Engineer: How does a nanobody grip a surface where greasy and aromatic side chains lie among lysines, arginines and glutamates? That is the problem posed by this putative beta-lactamase-inhibitor-like PepSY-like domain-containing protein from Alistipes.

The target sequence: MGLVSLGVMAGCDDDSKSVKVPAAVQAAFGEMFPAASHVEWEDKGGYMVADFRSAGTVMQAWFDAAGKWYMTEEDISYAELPRAVRTAYEAGDYAAWHVDDVDKLLRNGQETVYVLEVERAEQEFDLYYSEDGVLLREVPDRDGNDDHGDMLPQELSKAISDFIARKYPGARIVDAEREKGNTEVDIIFAGKALEVCFGTGDAWLWTKTGVRLSEVPDVVRRTLQSSQYGTWGIDDVDLYESPDRVWYAIEVEDPQSEREATVRILEDGTLL

The starting nanobody: EVQLVESGGGLVQAGGSLRLSCVASGITGTLLFMAWYRQPPGNERDWVATIYGRLAAYADSVKGRFTVSRDNAKNTLYLQMNSLEPEDTATYYCWDALRDIWGQGTLVTVSS

Structure prediction before any mutation:
Amino acid sequence: MGLVSLGVMAGCDDDSKSVKVPAAVQAAFGEMFPAASHVEWEDKGGYMVADFRSAGTVMQAWFDAAGKWYMTEEDISYAELPRAVRTAYEAGDYAAWHVDDVDKLLRNGQETVYVLEVERAEQEFDLYYSEDGVLLREVPDRDGNDDHGDMLPQELSKAISDFIARKYPGARIVDAEREKGNTEVDIIFAGKALEVCFGTGDAWLWTKTGVRLSEVPDVVRRTLQSSQYGTWGIDDVDLYESPDRVWYAIEVEDPQSEREATVRILEDGTLL
Amino acid sequence: EVQLVESGGGLVQAGGSLRLSCVASGITGTLLFMAWYRQPPGNERDWVATIYGRLAAYADSVKGRFTVSRDNAKNTLYLQMNSLEPEDTATYYCWDALRDIWGQGTLVTVSS
């Protein structure tokens, strides 16, 4: 008695892609989500991705072709957010924005991340929070990809893991992704989100963290004020450290023309 | 160039207290990201505490007994050590994590 169905539930799919789901993936999915309904499969960059419902929750689950589970995204309500995340959002810069969507990302071997899609006057951002309310990243949400494949668990080399453990003891590695040959790692260190970037050969390139303007040295602020950007509004301030220098990257905007610039100033006040 | 000088070490009885200081000189920036490490005799250097802005983190072995703090007006990092145990015996180092600069250390000996 064959228990394998040859009738793939490939309904009419406007994507014009026909996804063949390996038996190992179907078995793993069925074991993890026995009450799943309305299941639709996609191939996203070699991952088998199921969009489905379970117990009234809209979900997306990611597997490799061997049936290994990587991540589940759950569409949750704002009220279902951890108190720490709600508190952090409500105290932050986007508190007046409209929350369009909230996702919970459960990841294999990694801590849970929450994503708030926020909108104001046709601008959209995805805000990524740790479960304890640390804002990890703010990503413009342009038209297109609604999934969070960039949050898929990535294995880090021992060299990268060891560097982070040595330089940032007690840090939690929350996410890692490959971008243009670099590895960018999001960590939480002493309650603060840091982005650590590694290049070729896992060489440390820089670490970035957001800072308040009040934390910027007076000499740096004076350099900005005396520059051509001295009357521009300040949108964002990032502190960078690297093997040989420390600098501030200050994003500014001309209130009249709405032109944007990034001003880079060394910690001693030298304009770059 | 930034230089870090620790002080306040010495001999103390178990259960006692000490306050270590780390004075930074040559600063053109901020002491935003500073830490204390310690090296017990014959052992590797161990992390003790970190301060980053207003936030502090502690190794499990010192949590509740040690407090890190900073006085920006004096360019000084402090480590208040209470309820000291013989296992706290070590050379204590201050580290500027942004600039990767270490002090030369101050010895703490806790007698039983």
């Amino acid at each position: 008695m064959g228990l394998v169905s040859l009738g793939v539930m490939a309904g009419c799919d406007d994507d014009s892609k026909s996804v063949k789901v390996p038996a190992a993936v179907q078995a793993a999915f069925g074991e993890m989500f026995p009450a799943a309904s309305h299941v639709e499969w996609e191939d996203k960059g070699g991952y088998m991705v199921a969009d489905f419902r379970s117990a009234g929750t809209v979900m997306q689950a990611w597997f490799d072709a061997a049936g290994k589970w990587y991540m589940t995204e759950e569409d949750i309500s704002y009220a279902e957010l951890p108190r720490a995340v709600r508190t952090a959002y409500e105290a932050g810069d986007y508190a007046a924005w409209h929350v369009d969507d909230v996702d919970k990302l459960l990841r294999n071997g990694q801590e849970t991340v929450y994503v708030l899609e926020v909108e104001r006057a046709e601008q959209e951002f995805d805000l990524y929070y740790s479960e304890d309310g640390v804002l990890l990243r703010e990503v413009p949400d342009r038209d297109g990809n609604d999934d969070h494949g960039d949050m898929l668990p990535q294995e880090l080399s021992k060299a990268i893991s060891d560097f982070i453990a040595r330089k940032y003891p007690g840090a939690r590695i929350v996410d890692a992704e490959r971008e243009k040959g670099n590895t960018e790692v999001d960590i939480i260190f002493a309650g603060k989100a840091l982005e650590v970037c590694f290049g070729t050969g896992d060489a440390w390139l820089w670490t970035k963290t957001g800072v308040r303007l009040s934390e910027v040295p007076d000499v740096v602020r004076r350099t900005l004020q005396s520059s051509q950007y001295g009357t521009w509004g300040i949108d964002d301030v990032d502190l960078y450290e690297s093997p040989d220098r420390v600098w501030y990257a200050i994003e500014v905007e001309d209130p009249q023309s709405e032109r944007e610039a990034t001003v880079r100033i060394l910690e001693d006040g030298t304009l770059l | 160039e930034v230089q870090l000088v620790e002080s306040g070490g010495g001999l103390v009885q178990a259960g006692g207290s000490l306050r270590l200081s780390c004075v930074a000189s040559g600063i053109t920036g901020t002491l935003l990201f500073m830490a204390w490490y310690r090296q017990p005799p014959g052992n590797e250097r161990d992390w003790v505490a970190t301060i980053y802005g207003r936030l502090a983190a502690y190794a499990d072995s010192v949590k509740g007994r040690f407090t890190v703090s900073r006085d920006n007006a004096k360019n000084t990092l402090y480590l208040q050590m209470n309820s000291l145990e013989p296992e706290d015996t070590a050379t204590y180092y201050c580290w500027d994590a942004l600039r990767d600069i270490w002090g030369q250390g101050t010895l703490v000996t806790v007698s039983s």

Analyst: Every structure and outcome here is calculated, not measured. Numbering is sequential along each chain, with no antibody scheme, and residues numbered above 112 belong to the target.

Engineer: Does arginine 99 to glutamate, in CDR3, disrupt association with the target?

Analyst: Yes, severely, by prediction. Arg99 forms a salt bridge with target Glu267, and the mutant has no reliable pose. Facing one acid with another probably turns attraction into repulsion.

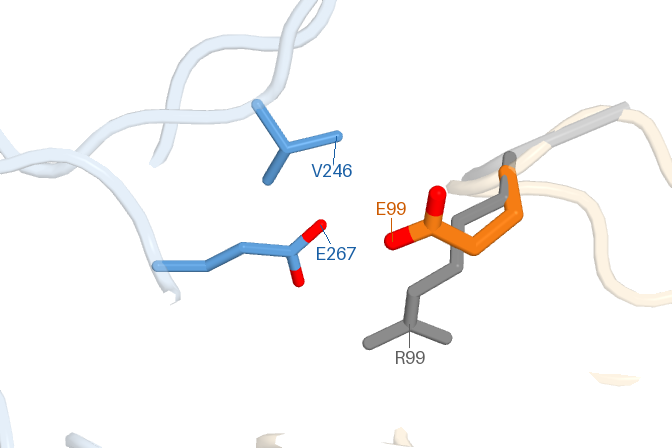
Arginine 99 to glutamate on the earlier pose near Val246 and Glu267, with the old side chain gray, the new orange and target residues blue. The close-ups each come from a single predicted structure, whose polar contacts are dashed; only those that persist from model to model count as bonds in the text.

Engineer: True or false: with tyrosine 52 to threonine, in CDR2, the nanobody binds less well than the starting design.

Analyst: True, it is predicted to bind far less well. Tyr52 rests against target Lys192 and Thr209. No convincing pose emerges with threonine, which may be too short to fill that space.

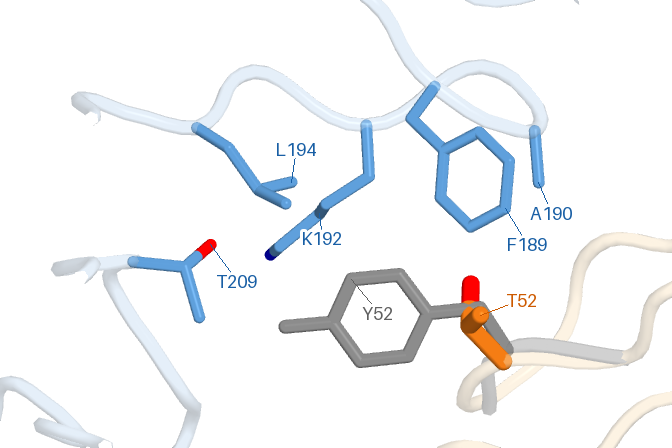
Tyrosine 52 to threonine on the earlier pose, near Phe189, Lys192 and Thr209.

Engineer: Can the leucine 98 to asparagine mutant, in CDR3, out-bind the starting design?

Analyst: No, the prediction is roughly a tie. Leu98 lies against target Leu239 and Glu241, whereas Asn98 only grazes its surroundings. The pose shifts: Phe33, Tyr52 and Leu55 lose some packing, while Thr30 gains hydrogen bonding to Glu267 and Leu32 meets Val246. These changes may cancel, and Leu98 stays.

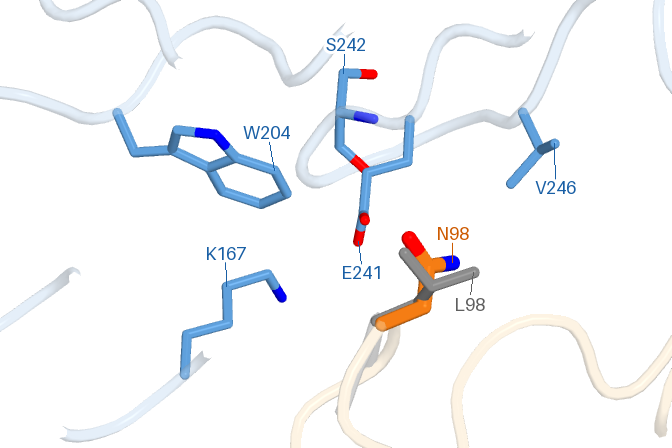
Leucine 98 to asparagine near Trp204 and Glu241, with the old binder laid onto the new pose.

Engineer: A basic question: what does leucine 55 to isoleucine, in CDR2, do to affinity?

Analyst: It reduces predicted affinity. Leu55 sits against the target loop at Ala190 and Gly191, and the mutant's placement is uncertain. The two are isomers, so shape is the likely cause.

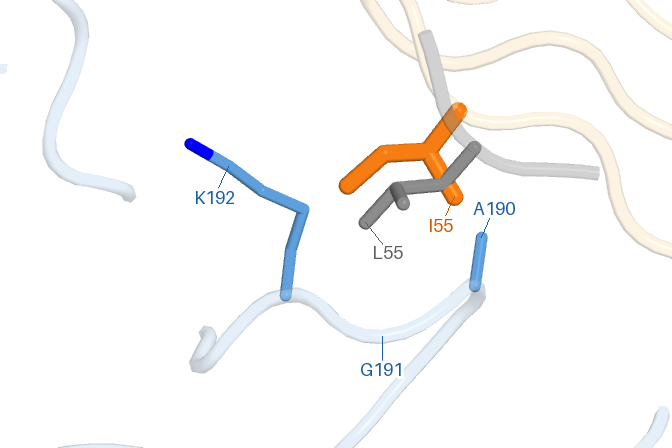
Leucine 55 to isoleucine beside Ala190, Gly191 and Lys192.

Engineer: Does threonine 50 to phenylalanine, also in CDR2, disrupt association?

Analyst: Yes, modelled association is much weaker, with no dependable pose. Thr50 already touches target Phe189, so a bulky ring may have no room.

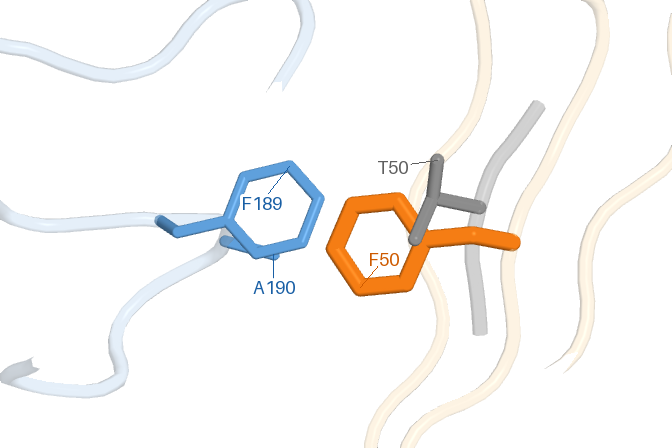
Threonine 50 to phenylalanine beside Phe189 and Ala190.

Engineer: True or false: glycine 29 to glutamine, in CDR1, weakens binding.

Analyst: True, as computed, and the pose becomes uncertain. Gly29 only brushes target Pro217 and Glu267, so contacts explain little. The loop may need glycine's flexibility.

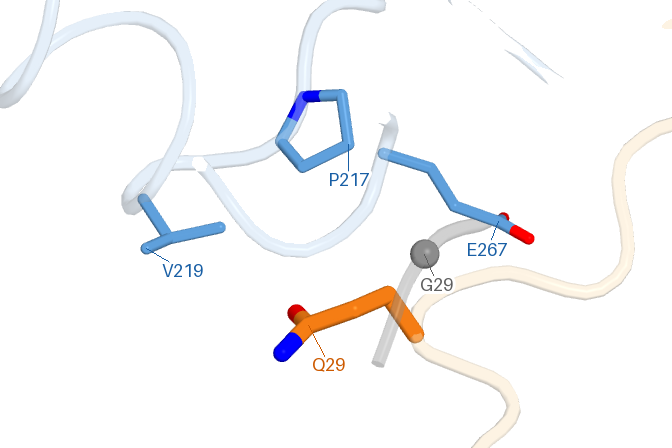
Glycine 29 to glutamine near Pro217, Val219 and Glu267.

Engineer: Can a mutant combining threonine 50 to valine, leucine 98 to glycine and arginine 99 to glutamine out-bind the best design so far?

Analyst: No, it is expected to fall far short and has no trustworthy pose. It alters the contact with target Phe189, removes the side chain lying on Leu239 and drops the charge facing Glu267. The blame cannot be apportioned.

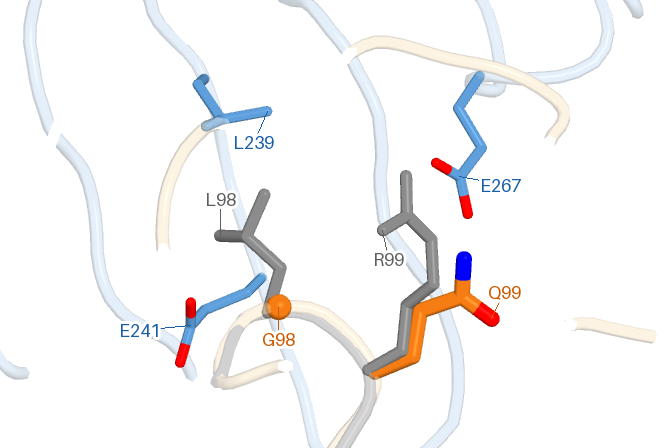
Leucine 98 to glycine and arginine 99 to glutamine on the earlier pose, near Leu239, Glu241 and Glu267.

Engineer: What do threonine 30 to isoleucine, leucine 32 to aspartate and arginine 54 to asparagine together do to affinity?

Analyst: They reduce it sharply in the prediction, leaving no clear pose. Thr30 and Leu32 in CDR1 both skim target Glu215, while Arg54 sits near the like-charged Arg212. An aspartate near Glu215 might outweigh any relief from that repulsion, but no substitution is isolated.

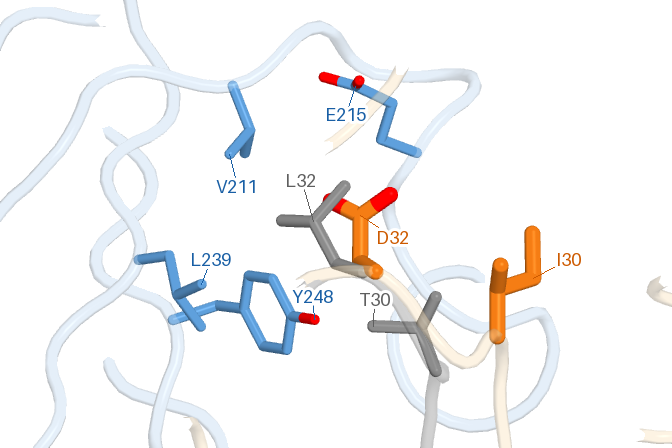
Leucine 32 to aspartate and threonine 30 to isoleucine on the earlier pose, near Glu215, Leu239 and Tyr248.

Engineer: Does leucine 55 to threonine disrupt association?

Analyst: No, predicted association is strongly promoted. Where leucine simply leans on the loop, Thr55 hydrogen-bonds to the backbone of target Ala190, and Leu32 settles onto Leu239. Threonine branches like isoleucine, so its hydroxyl and smaller size probably make the difference. This becomes the best design so far.

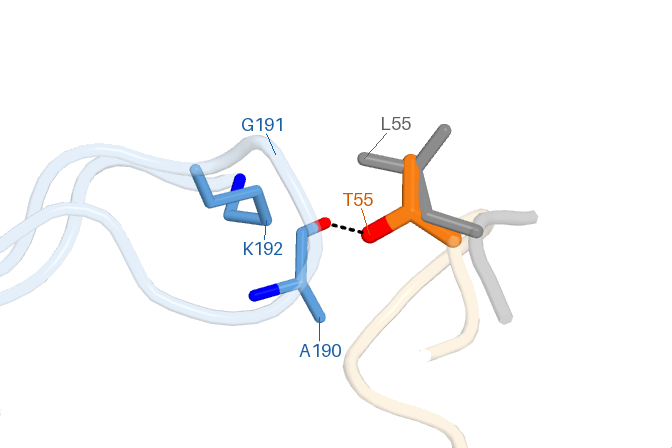
Leucine 55 to threonine beside Ala190, Gly191 and Lys192.

Engineer: True or false: adding threonine 28 to isoleucine, tyrosine 52 to proline and threonine 55 to valine weakens binding.

Analyst: True, modelled binding is far weaker, without a credible pose. Thr28 hardly reaches the target, but valine lacks the hydroxyl for Ala190, and proline replaces a ring now nestled against Phe189, Lys192, Leu194 and Thr209. Any of the substitutions could contribute.

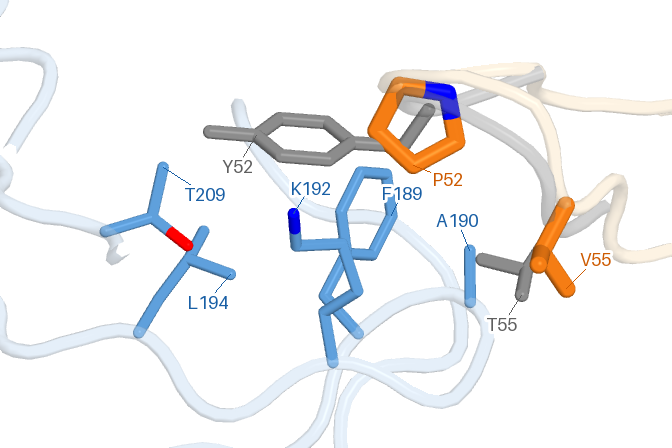
Tyrosine 52 to proline and threonine 55 to valine near Phe189, Ala190 and Lys192.

Engineer: With Thr55 in place, can the tyrosine 52 to threonine mutant out-bind the best design so far?

Analyst: No, it again falls far short in the prediction, with no settled pose. Thr55 apparently cannot compensate for losing Tyr52's packing between target Phe189 and Thr209.

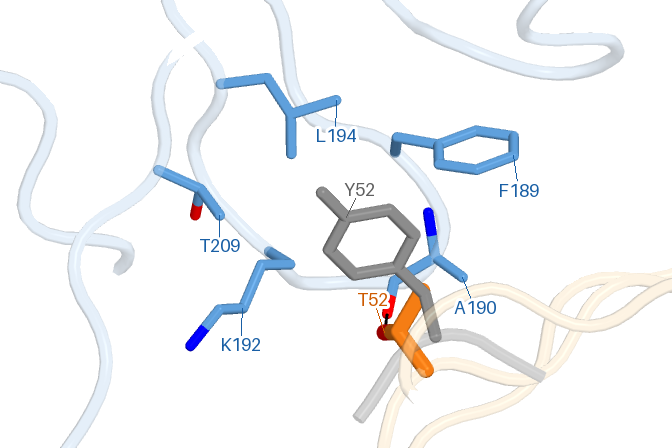
Tyrosine 52 to threonine near Phe189, Lys192, Leu194 and Thr209.

Engineer: What does alanine 97 to tyrosine, in CDR3, do to affinity?

Analyst: It greatly reduces computed affinity and leaves the pose unresolved. The backbone of Ala97 hydrogen-bonds to target Lys167, a close approach that a large ring may obstruct.

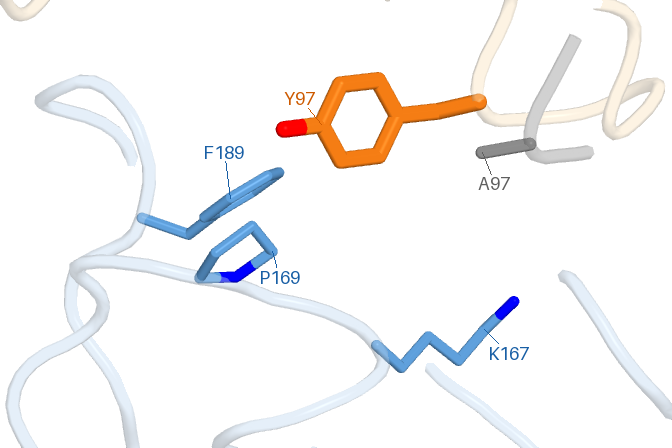
Alanine 97 to tyrosine near Lys167, Pro169 and Phe189.

Engineer: Do tryptophan 95 to tyrosine, alanine 97 to serine and arginine 99 to asparagine together disrupt association?

Analyst: Yes, heavily, according to the prediction. Position 95 loses its faint touch on target Lys167, Ser97 lacks the backbone hydrogen bond, and Asn99 merely grazes Glu267 in place of a salt bridge. Thr30, Leu32 and Tyr52 gain packing, but seemingly too little to offset the combined loosening of CDR3.

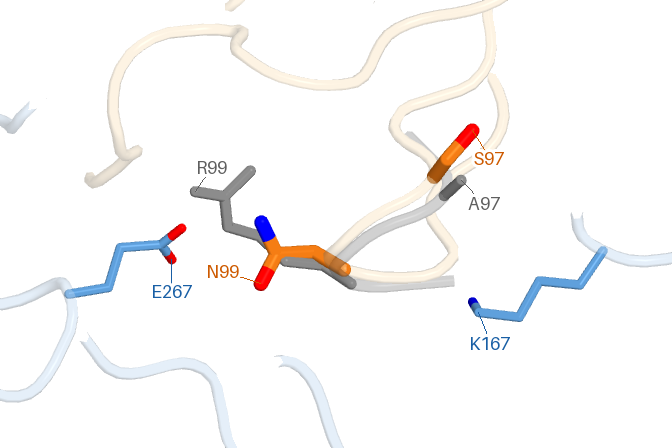
Alanine 97 to serine and arginine 99 to asparagine near Lys167 and Glu267.

Engineer: True or false: with threonine 28 to methionine, in CDR1, the nanobody binds less well than the best design so far.

Analyst: True, it is expected to bind far less well. Both side chains only skim the target around Glu267, while the mutant adds a hydrogen bond from Tyr37 to the Arg166 backbone and packing of Leu98 on Leu239. The contacts do not explain the drop.

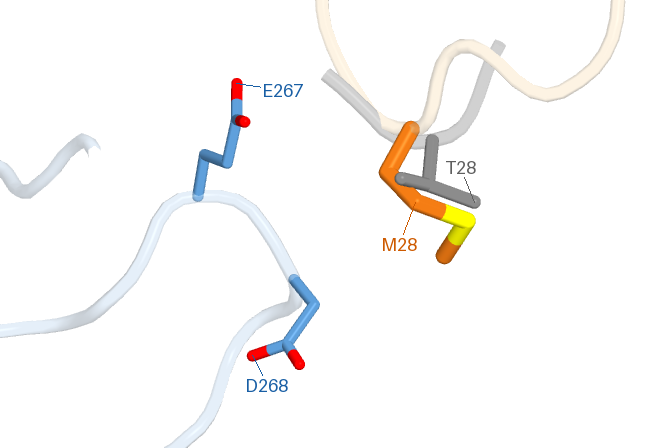
Threonine 28 to methionine near Glu267 and Asp268.

Engineer: Can the alanine 97 to glutamate mutant out-bind the best design so far?

Analyst: No, it is predicted to fall far short. Glu97 forms a salt bridge with target Lys167, but loses the backbone hydrogen bond and approaches the like-charged Glu241. Tyr52 also comes off Phe189 and Leu194, and Leu32 trades Leu239 for Glu215. As with tyrosine, a larger side chain here seems to upset the fit.

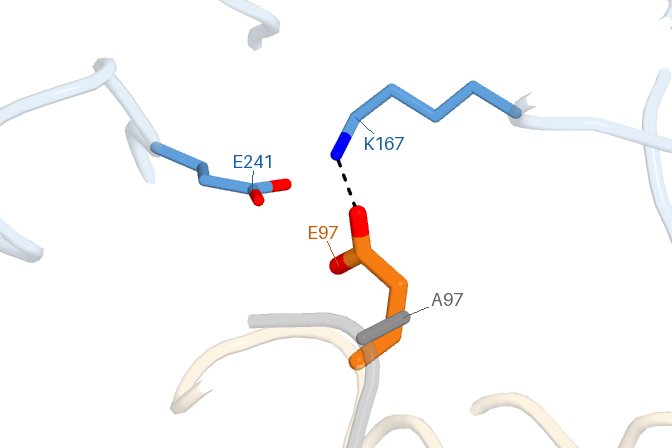
Alanine 97 to glutamate near Lys167 and Glu241.

Engineer: What does tyrosine 52 to leucine do to affinity?

Analyst: It raises predicted affinity. Leu52 keeps tyrosine's contacts with target Phe189, Lys192, Leu194 and Thr209, while Leu32 gains Glu215 and Leu98 gains Leu239. The position seems to need more nonpolar reach than threonine offers, but no aromatic ring. Leu52 joins Thr55 in the best design so far.

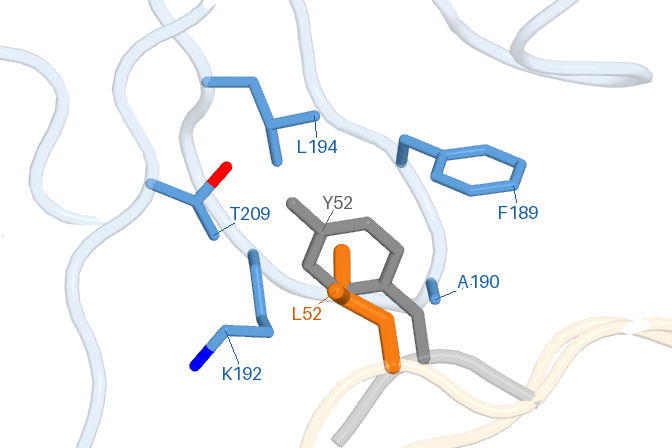
Tyrosine 52 to leucine near Phe189, Lys192, Leu194 and Thr209.

Engineer: Do threonine 30 to serine, phenylalanine 33 to histidine and glycine 53 to phenylalanine together disrupt association?

Analyst: No, modelled association is promoted, in a shifted pose. In CDR1, Ser30 hydrogen-bonds to target Glu267, where Thr30 engages the Glu215 backbone and Pro217. His33 keeps phenylalanine's contact with Tyr168, leaves Phe189, and hydrogen-bonds to Glu241 and the Lys167 backbone. In CDR2, Gly53 scarcely meets Glu215, whereas Phe53 covers Val211, Glu215, Leu239 and Tyr248. Leu52 swaps Lys192 and Leu194 for Tyr168. Added polar pairing and buried surface plausibly both help, though no substitution can claim the gain alone. All three are kept.

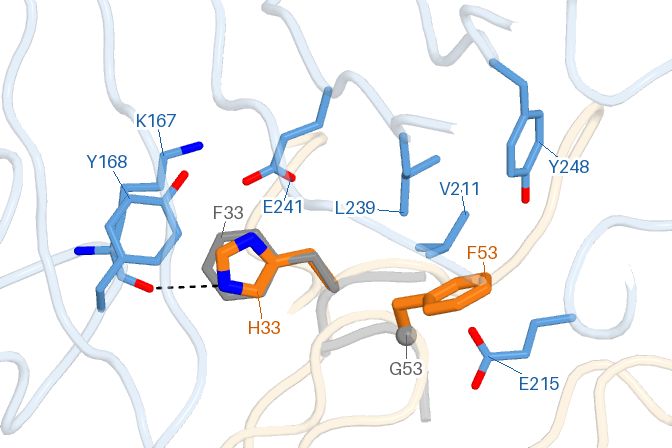
Phenylalanine 33 to histidine and glycine 53 to phenylalanine near Lys167, Tyr168, Leu239, Glu241 and Tyr248, with the old binder laid onto the new pose.

Engineer: Which design is best overall?

Analyst: That one, carrying Ser30, His33, Leu52, Phe53 and Thr55. Its modelled interface is confident, and it is predicted to bind far better than the start.

Its sequence: EVQLVESGGGLVQAGGSLRLSCVASGITGSLLHMAWYRQPPGNERDWVATILFRTAAYADSVKGRFTVSRDNAKNTLYLQMNSLEPEDTATYYCWDALRDIWGQGTLVTVSS

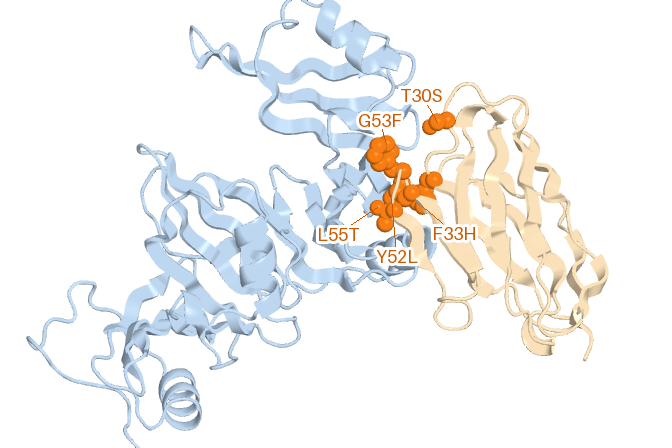
The final complex, target pale blue and binder pale orange, with side chains that differ from the start as orange spheres.

Engineer: What does this target want from a binder?

Analyst: The predictions favor compact side chains around target Phe189, supplied by Thr50, Leu52, Thr55 and Ala57. They also favor nonpolar cover from Phe53 and Leu32 around Leu239, Trp47 on Pro169 and Leu98 on Trp204.

Polar groups complete the interface: Ser30 with target Glu267, His33 with Glu241 and Lys167, the Ala97 backbone with Lys167, and salt bridges from Arg54 to Glu215 and Asp100 to Arg166. Contacts depend on the pose, since Thr55's hydrogen bond to Ala190 and Arg99's salt bridge no longer appear in the final model.

The predictions argue against bulk at 50 and 97, threonine at 52, isoleucine at 55, and glutamate at 97 or 99, near the target's own acids. They also disfavor methionine at 28 and glutamine at 29, although those positions scarcely meet the target.